A nanobody against the ribosomal silencing factor RsfS

The target was the ribosomal silencing factor RsfS from Candidatus Tectomicrobia, a member of a protein family that keeps the two ribosomal subunits from joining.

Target sequence: MLSIEEKTRICALAADSRKANGILVLDVGPLSSIADRFLICSGSSDRQVRAIADAIREELSKQGEKPLAVEGYDQGTWILIDCADLILHVFDDETREFYNLEHLWHQAAKIDVAGLSPAPVAGG

The binder was a nanobody of 124 residues, numbered here sequentially along the chain rather than by an antibody scheme.

Starting sequence: QVQLQESGGGLVQAGESLRLSCAASGGTLSLLSNGWFRQAPGKEREFVASISAFGVTTYAMDFVKGRFTISRDNSKNTLYLQMNSLKPEDTAVYYCAAANGYLAQMKADDYDYWGQGTQVTVSS

Predicted structure:
């Protein structure tokens, strides 16, 4: 079993390896029992979104971890990967801006991931 | 087993407002996808609105004008549908629904749990 810290780092680096935009990790555990963390990122196309999700799943599989669920894969506009204590949200850029999950969860603290490029500052 | 019970339906005049409630037991709505559907006499059940476990809302295209608002009170484990500016064509039985999947959206088949329905009748 991977710790939440190891799981977060593996998933963030996997997403980065596919040039995911704006990789953001939120500490949601204090706010909800749904998970301890969200990882939010995006791609510029449905193909890139699926590629990001594939990379995450591949790297978790190398560590013997299998997600509890994967949703939205075929559509490629919002792919959700449920890793129990960590839930990954891989959007296309347009859908990310439209739903603005970061704003809905603005009270959650942001977690820095060592060795990852800083997340771009969106509009503000 | 998740159990859902709608209330708040009734007879109203065109132009008036009505708020439907859906109380849940045997499960936590904030950990599920939630939705409202409706069925007019002689028609198929149709999507009205949904709210995800993450707070993301989706509306049927016909309701883009902002007459209906879905919301959830997590402390009361209750889902709401606020219906403003009601029209005779809104007359239907309204159903509350919930799904184990996180991204359940517009298809009734995405939903696992259903209420018994509440009648809304809008007279001209």
């Amino acid at each position: 079993m991977l710790s939440i810290e190891e799981k977060t780092r593996i998933c963030a680096l996997a997403a980065d390896s596919r040039k995911a935009n704006g990789i953001l990790v939120l500490d949601v555990g204090p706010l909800s029992s749904i998970a301890d963390r969200f990882l939010i990122c995006s791609g510029s196309s449905d193909r890139q979104v699926r590629a990001i999700a594939d990379a995450i799943r591949e790297e978790l599989s190398k560590q013997g971890e299998k997600p509890l669920a994967v949703e939205g894969y075929d559509q490629g506009t919002w792919i959700l990967i449920d890793c129990a204590d960590l839930i990954l949200h891989v959007f296309d850029d347009e859908t990310r801006e439209f739903y603005n999950l970061e704003h809905l969860w603005h009270q959650a603290a942001k977690i820095d991931v060592a060795g990852l490029s800083p997340a771009p500052v969106a509009g503000g | 087993q998740v159990q859902l019970q709608e209330s708040g339906g009734g007879l109203v005049q065109a132009g008036e407002s009505l708020r439907l409630s859906c109380a849940a037991s045997g499960g936590t709505l904030s950990l599920l996808s939630n939705g409202w559907f409706r069925q007019a006499p002689g028609k198929e059940r149709e999507f009205v609105a949904s709210i995800s476990a993450f707070g993301v809302t989706t509306y049927a295209m016909d309701f883009v004008k902002g007459r209906f608002t879905i919301s959830r009170d997590n402390s009361k484990n209750t889902l709401y549908l606020q219906m403003n500016s009601l029209k005779p064509e809104d007359t239907a039985v309204y159903y509350c629904a919930a799904a184990n999947g996180y991204l359940a959206q517009m298809k009734a088949d995405d939903y696992d749990y259903w209420g018994q329905g509440t009648q809304v009748t809008v007279s001209s």

The site on the target comprised strand residues F38, E71, W78, L80, D82, I87 and H89, helix residues Y99, L101, L104 and W105, and loop residues S33 and I34. Every structure and every verdict on binding came from computation, and nothing was measured.

The starting nanobody met this site through L31 in CDR1, F54 and V56 in CDR2, and Y102 and L103 in CDR3. Each variant was built on, and compared with, the best design so far, called the reference.

The first variant changed F to R at position 54 and Y to F at position 102, and the target was predicted to find it a far looser partner. The binder's F54 had lain against target I34, F38, W78, L80, I87 and H89, with a backbone hydrogen bond to W105. Its Y102 had hydrogen bonded to target D82. No reliable pose emerged. A charge among mostly nonpolar residues and the loss of a hydroxyl were both plausible costs, but could not be separated.

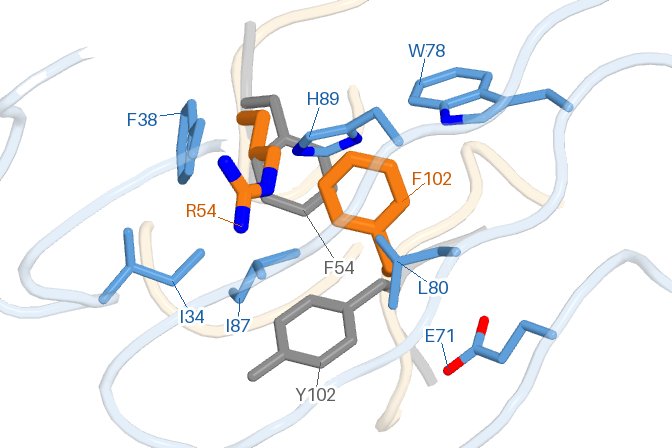
F to R at 54 and Y to F at 102, overlaid on the earlier pose near target F38, E71, W78 and L80, with old side chains gray, new ones orange and target residues blue. Only one of the repeated predictions is pictured each time, with dashes for its possible hydrogen bonds; the text follows the consensus of the predictions, so the two can differ.

Changing F to H at position 54 together with L to Y at position 103 sharply reduced predicted binding. The binder's L103 had rested on target E71, W78 and L80 and made a backbone hydrogen bond to E71. The variant could not be placed with confidence. Histidine is smaller and more polar than phenylalanine, and tyrosine is bulkier than leucine, so either might have spoiled the fit.

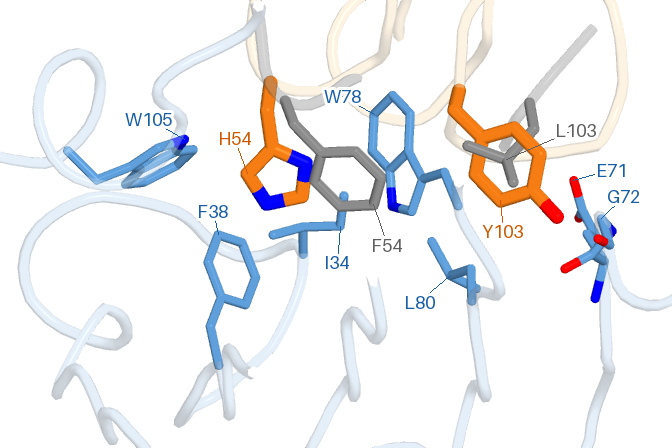
F to H at 54 and L to Y at 103, overlaid on the earlier pose near target F38, E71, W78 and L80.

The calculation for Y to N at position 102 alone suggested far poorer binding. The tyrosine had touched target I34, E71, L80, D82 and I87, hydrogen bonding to D82 and, through its backbone, to E71. With asparagine, no dependable pose remained. The shorter side chain probably could neither cover the nonpolar residues nor reach D82.

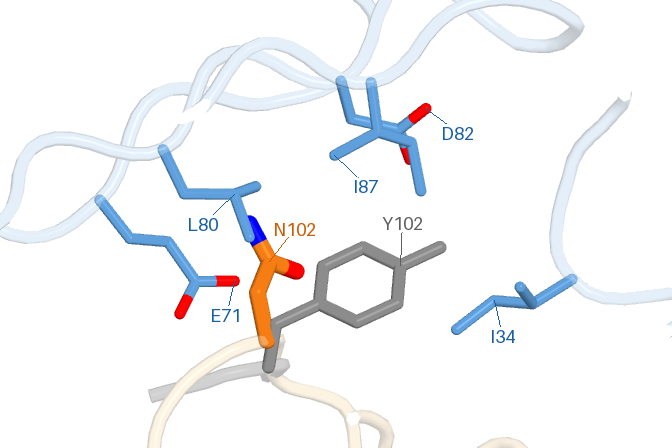
Y to N at 102, overlaid on the earlier pose near target I34, E71, L80, D82 and I87.

Following S to A at position 30 and L to Q at position 103, predicted affinity fell steeply. The binder's S30, in CDR1, had made no lasting contact, whereas L103 had covered target W78 and L80. The variant's placement was uncertain. A polar amide on that greasy surface was the likelier culprit, although neither mutation was tested alone.

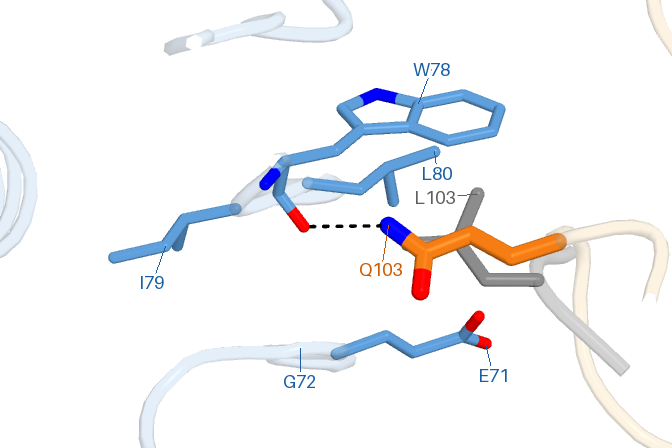
L to Q at 103, with target E71, W78 and L80.

With A to L at position 53 and F to V at position 54, the nanobody was expected to be a much looser partner. Its A53 had only grazed target I34, and the variant found no convincing pose. Valine is hydrophobic but probably too short to fill the space of the ring, and leucine may also have crowded the CDR2 loop.

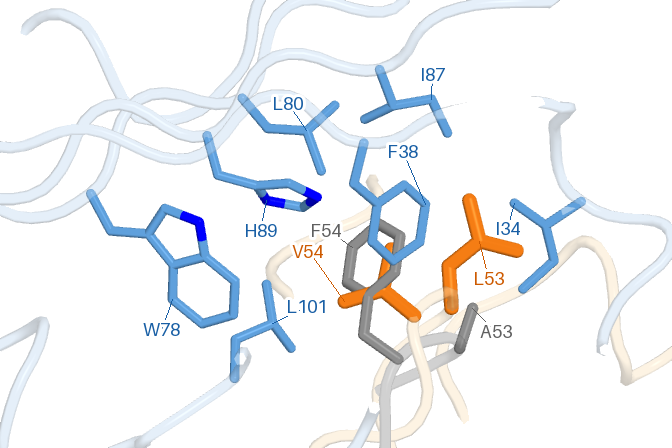
A to L at 53 and F to V at 54, with target I34, F38, W78, L80 and H89.

Changing S to N at position 52 boosted predicted binding. The serine, in CDR2, had no consistent contact with the target, while the asparagine brushed target W78. So light a touch did not fully explain the gain, and the amide may also have steadied the loop. This variant became the reference, and N52 was carried forward.

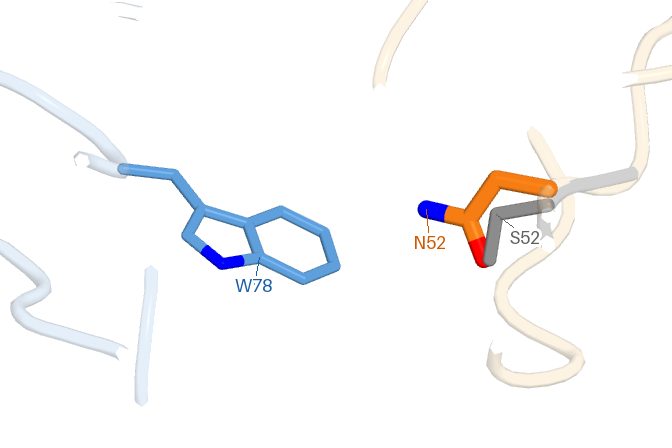
S to N at 52, with target W78.

Modelling L to F at position 31 with V to T at position 56 pointed to much poorer binding. The binder's L31 had leaned on target I34, and its V56 on target W78 and Y99. No trustworthy pose was found. Threonine has nearly the shape of valine but swaps a methyl for a hydroxyl, which may have suited those aromatic neighbours poorly. The larger ring at 31 could equally have been responsible.

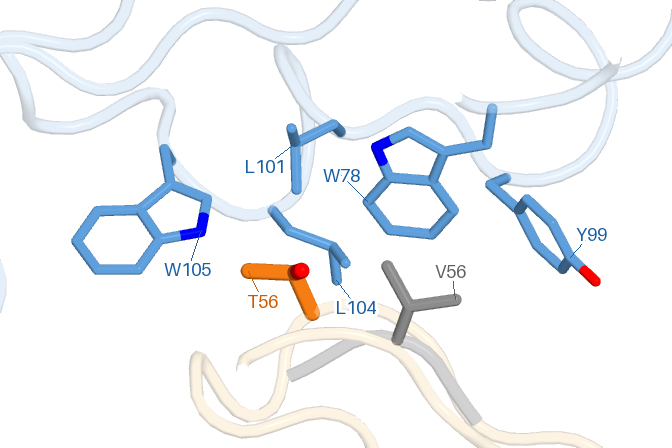
V to T at 56, overlaid on the earlier pose near target W78, Y99 and L101.

After A to M at position 53 and F to Y at position 54, computed affinity dropped far below the reference. The light contact of binder A53 with target I34 and the extensive packing of F54 gave way to an uncertain pose. Tyrosine adds only a hydroxyl, but burying one without a partner is costly. The longer methionine offered another possible explanation.

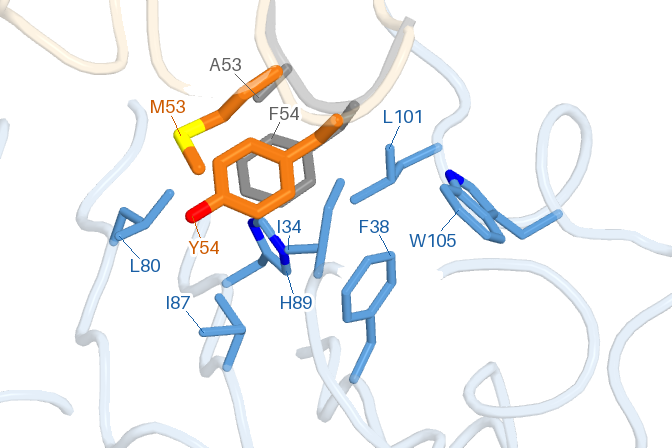
A to M at 53 and F to Y at 54, with target I34, F38, L80, I87 and H89.

With L to I at position 103, the target was predicted to find the nanobody an essentially unchanged partner. Isoleucine no longer packed against target E71, but it kept the backbone hydrogen bond to that residue and still covered W78 and L80. An aliphatic side chain of this size apparently served with either branching pattern. The reference kept leucine.

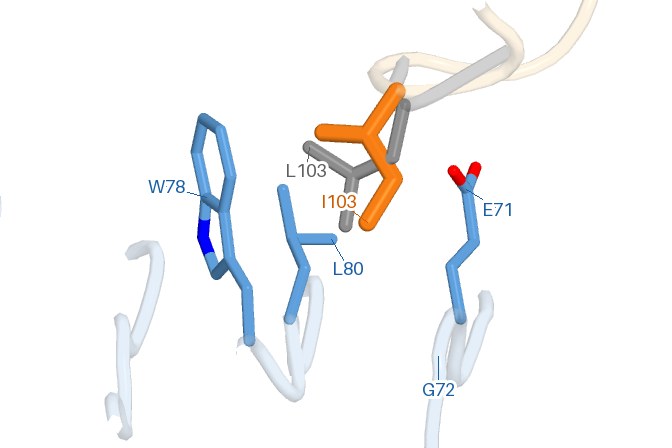
L to I at 103, with target E71, W78 and L80.

Changing N to D at position 52 did not appreciably alter predicted binding. Aspartate skimmed target W78 as asparagine had, although elsewhere the binder's Y102 stopped packing against target E71. The two residues are alike in shape, so size seemed to matter more than charge at this peripheral position. The reference retained asparagine.

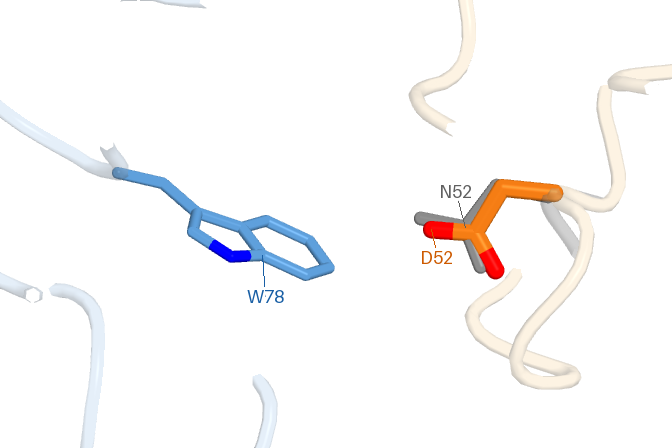
N to D at 52, with target W78.

The calculation for L to D at position 31 with F to Y at position 54 indicated far weaker binding. The variant had no well-defined pose. It put a carboxylate where the binder's leucine had met target I34, and a hydroxyl on the ring that had lain against F38, L80 and I87. Both mutations brought polarity to nonpolar contacts, and either could have caused the loss.

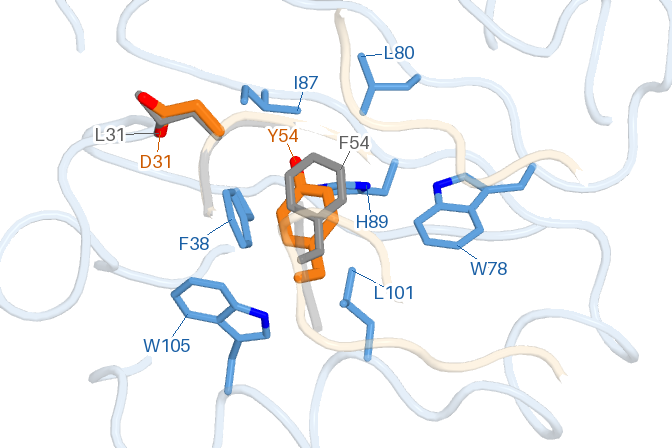
L to D at 31 and F to Y at 54, overlaid on the earlier pose near target F38, W78, L80 and I87.

Following F to H at position 54 and L to I at position 103, predicted affinity decreased greatly. Again the nanobody could not be placed reliably. Because isoleucine at 103 had been tolerated alone on this same reference, the histidine was the probable cause. Its polar ring appeared to be a poor substitute against target I34, F38, L80 and I87.

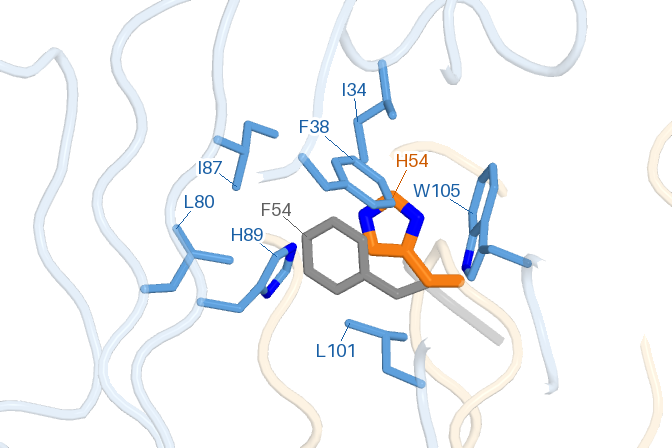
F to H at 54, overlaid on the earlier pose near target I34, F38, L80, I87 and H89.

Given N to T at position 100 and M to R at position 106, the nanobody was predicted to be a tighter partner. Neither CDR3 position made steady contact with the target before or after, but the binder's Q105 gained a hydrogen bond to target Y99. The mutations may have shifted the loop into a more favorable shape, though their separate contributions were unknown. Both were carried into the new reference.

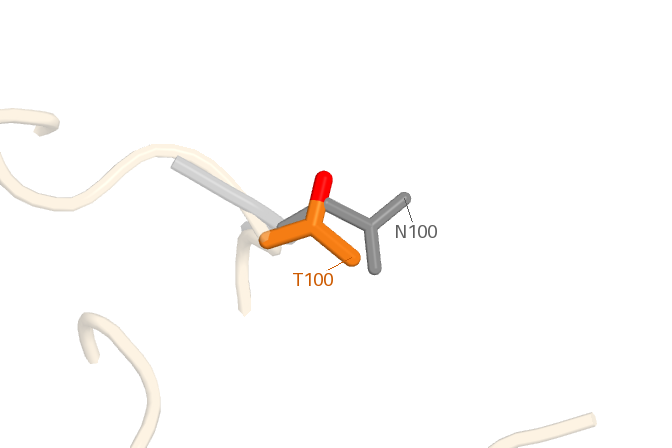
N to T at 100, with no target residue near enough to be drawn.

Changing V to F at position 56 and L to F at position 103 greatly reduced modelled binding. The original binder residues had both touched target W78, with V56 also meeting Y99 and L103 meeting E71 and L80. No credible pose survived. Both replacements were hydrophobic, so excess bulk at one or both positions was a reasonable inference.

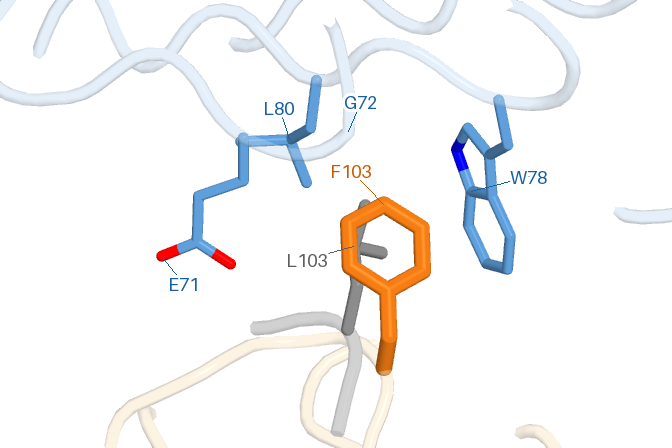
L to F at 103, with target E71, W78 and L80.

Modelling F to L at position 54 alone suggested poorer binding. Leucine kept the contacts with target F38, W78, L80 and H89 and the backbone hydrogen bond to W105, but lost I34 and I87. The binder's V56 also slipped off target W78. Leucine seemed hydrophobic enough to hold the pose, yet too small to fill the pocket as phenylalanine had.

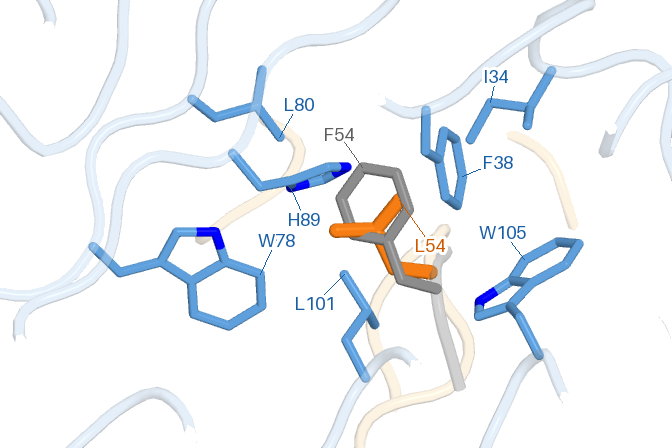
F to L at 54, with target I34, F38, W78, L80 and H89.

Following G to K at position 101 and Y to K at position 102, predicted affinity increased. The binder's glycine had scarcely reached target E71, whereas K101 packed against it. Binder K102 gave up the tyrosine's packing on target E71, L80 and D82, but lay against I34 and I87, kept the backbone hydrogen bond to E71 and formed a salt bridge with D82. Lysine plausibly suited this acidic edge because its long nonpolar stem ends in a positive charge. The gain belonged to the pair, and both lysines entered the reference.

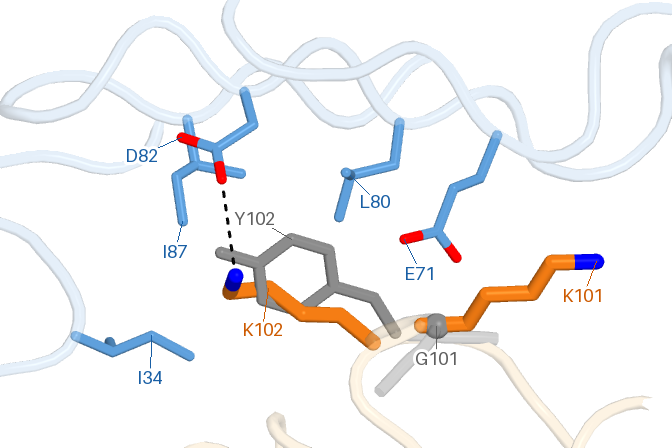
G to K at 101 and Y to K at 102, with target I34, E71, L80, D82 and I87.

With K to S at position 102, the target was expected to find the nanobody a looser partner. Serine preserved only the backbone hydrogen bond to target E71, losing the salt bridge with D82 and the packing on I34 and I87. As with asparagine earlier, a short polar residue apparently lacked the reach this position needed. The reference kept K102.

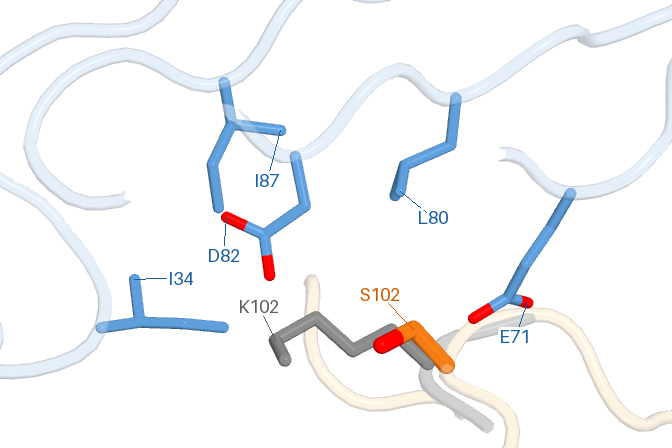
K to S at 102, with target I34, E71, D82 and I87.

Changing F to Y at position 54 and G to L at position 55 cut predicted binding severely. Tyrosine still met target F38, L80 and H89, but lost I34, W78, I87 and the backbone hydrogen bond to W105. The binder's G55 had lightly touched target L104, while leucine made no stable contact. The hydroxyl may have displaced the ring, or the loop may have needed glycine's flexibility.

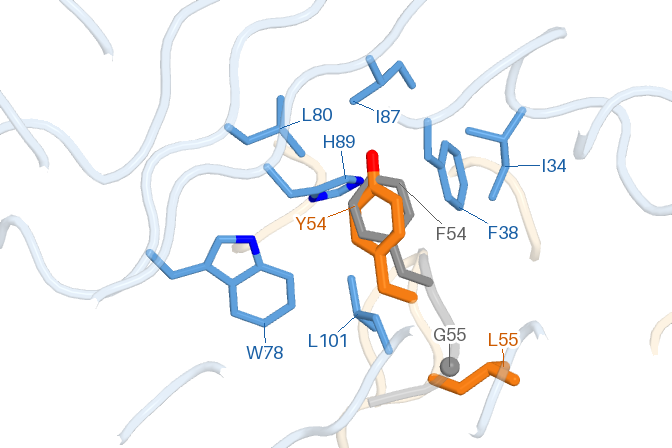
F to Y at 54 and G to L at 55, with target I34, F38, W78, L80, I87 and H89.

The best design overall therefore carried S to N at position 52, N to T at 100, G to K at 101, Y to K at 102 and M to R at 106. It was predicted to bind far better than the starting nanobody, with a confidently modelled interface.

Final sequence: QVQLQESGGGLVQAGESLRLSCAASGGTLSLLSNGWFRQAPGKEREFVASINAFGVTTYAMDFVKGRFTISRDNSKNTLYLQMNSLKPEDTAVYYCAAATKKLAQRKADDYDYWGQGTQVTVSS

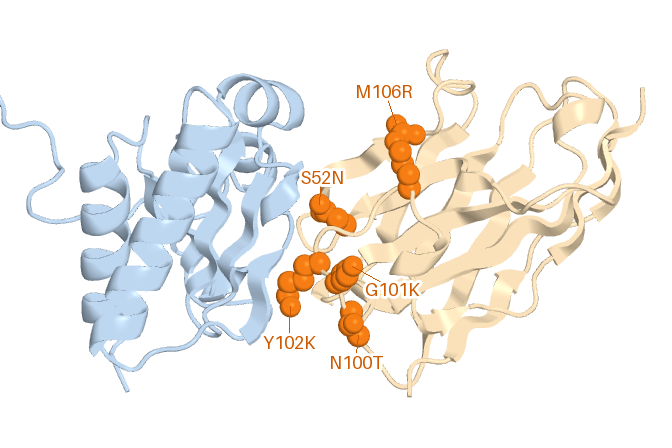
The whole final complex, with the target pale blue, the binder pale orange and the side chains that differ from the start as orange spheres.

The predictions favored phenylalanine at binder position 54, filling the pocket formed by target I34, F38, W78, L80, I87 and H89. Leucine there was weaker, and every variant with valine, histidine, arginine or tyrosine fared far worse, though always alongside a second mutation. Around this anchor, the best design kept moderately sized aliphatic residues: L31 against target I34, V56 against target W78 and Y99, and L103, for which isoleucine also served, against target W78 and L80. Variants with polar or aromatic replacements at these positions all fared badly, again in pairs.

At the acidic edge, the predictions favored lysines at binder positions 101 and 102, beside target E71 and D82, with backbone hydrogen bonds from positions 102 and 103 to E71. Short polar residues at 102 were disfavored. At the margins, they favored asparagine or aspartate at binder position 52, and the pair T100 and R106, which came with a hydrogen bond from binder Q105 to target Y99.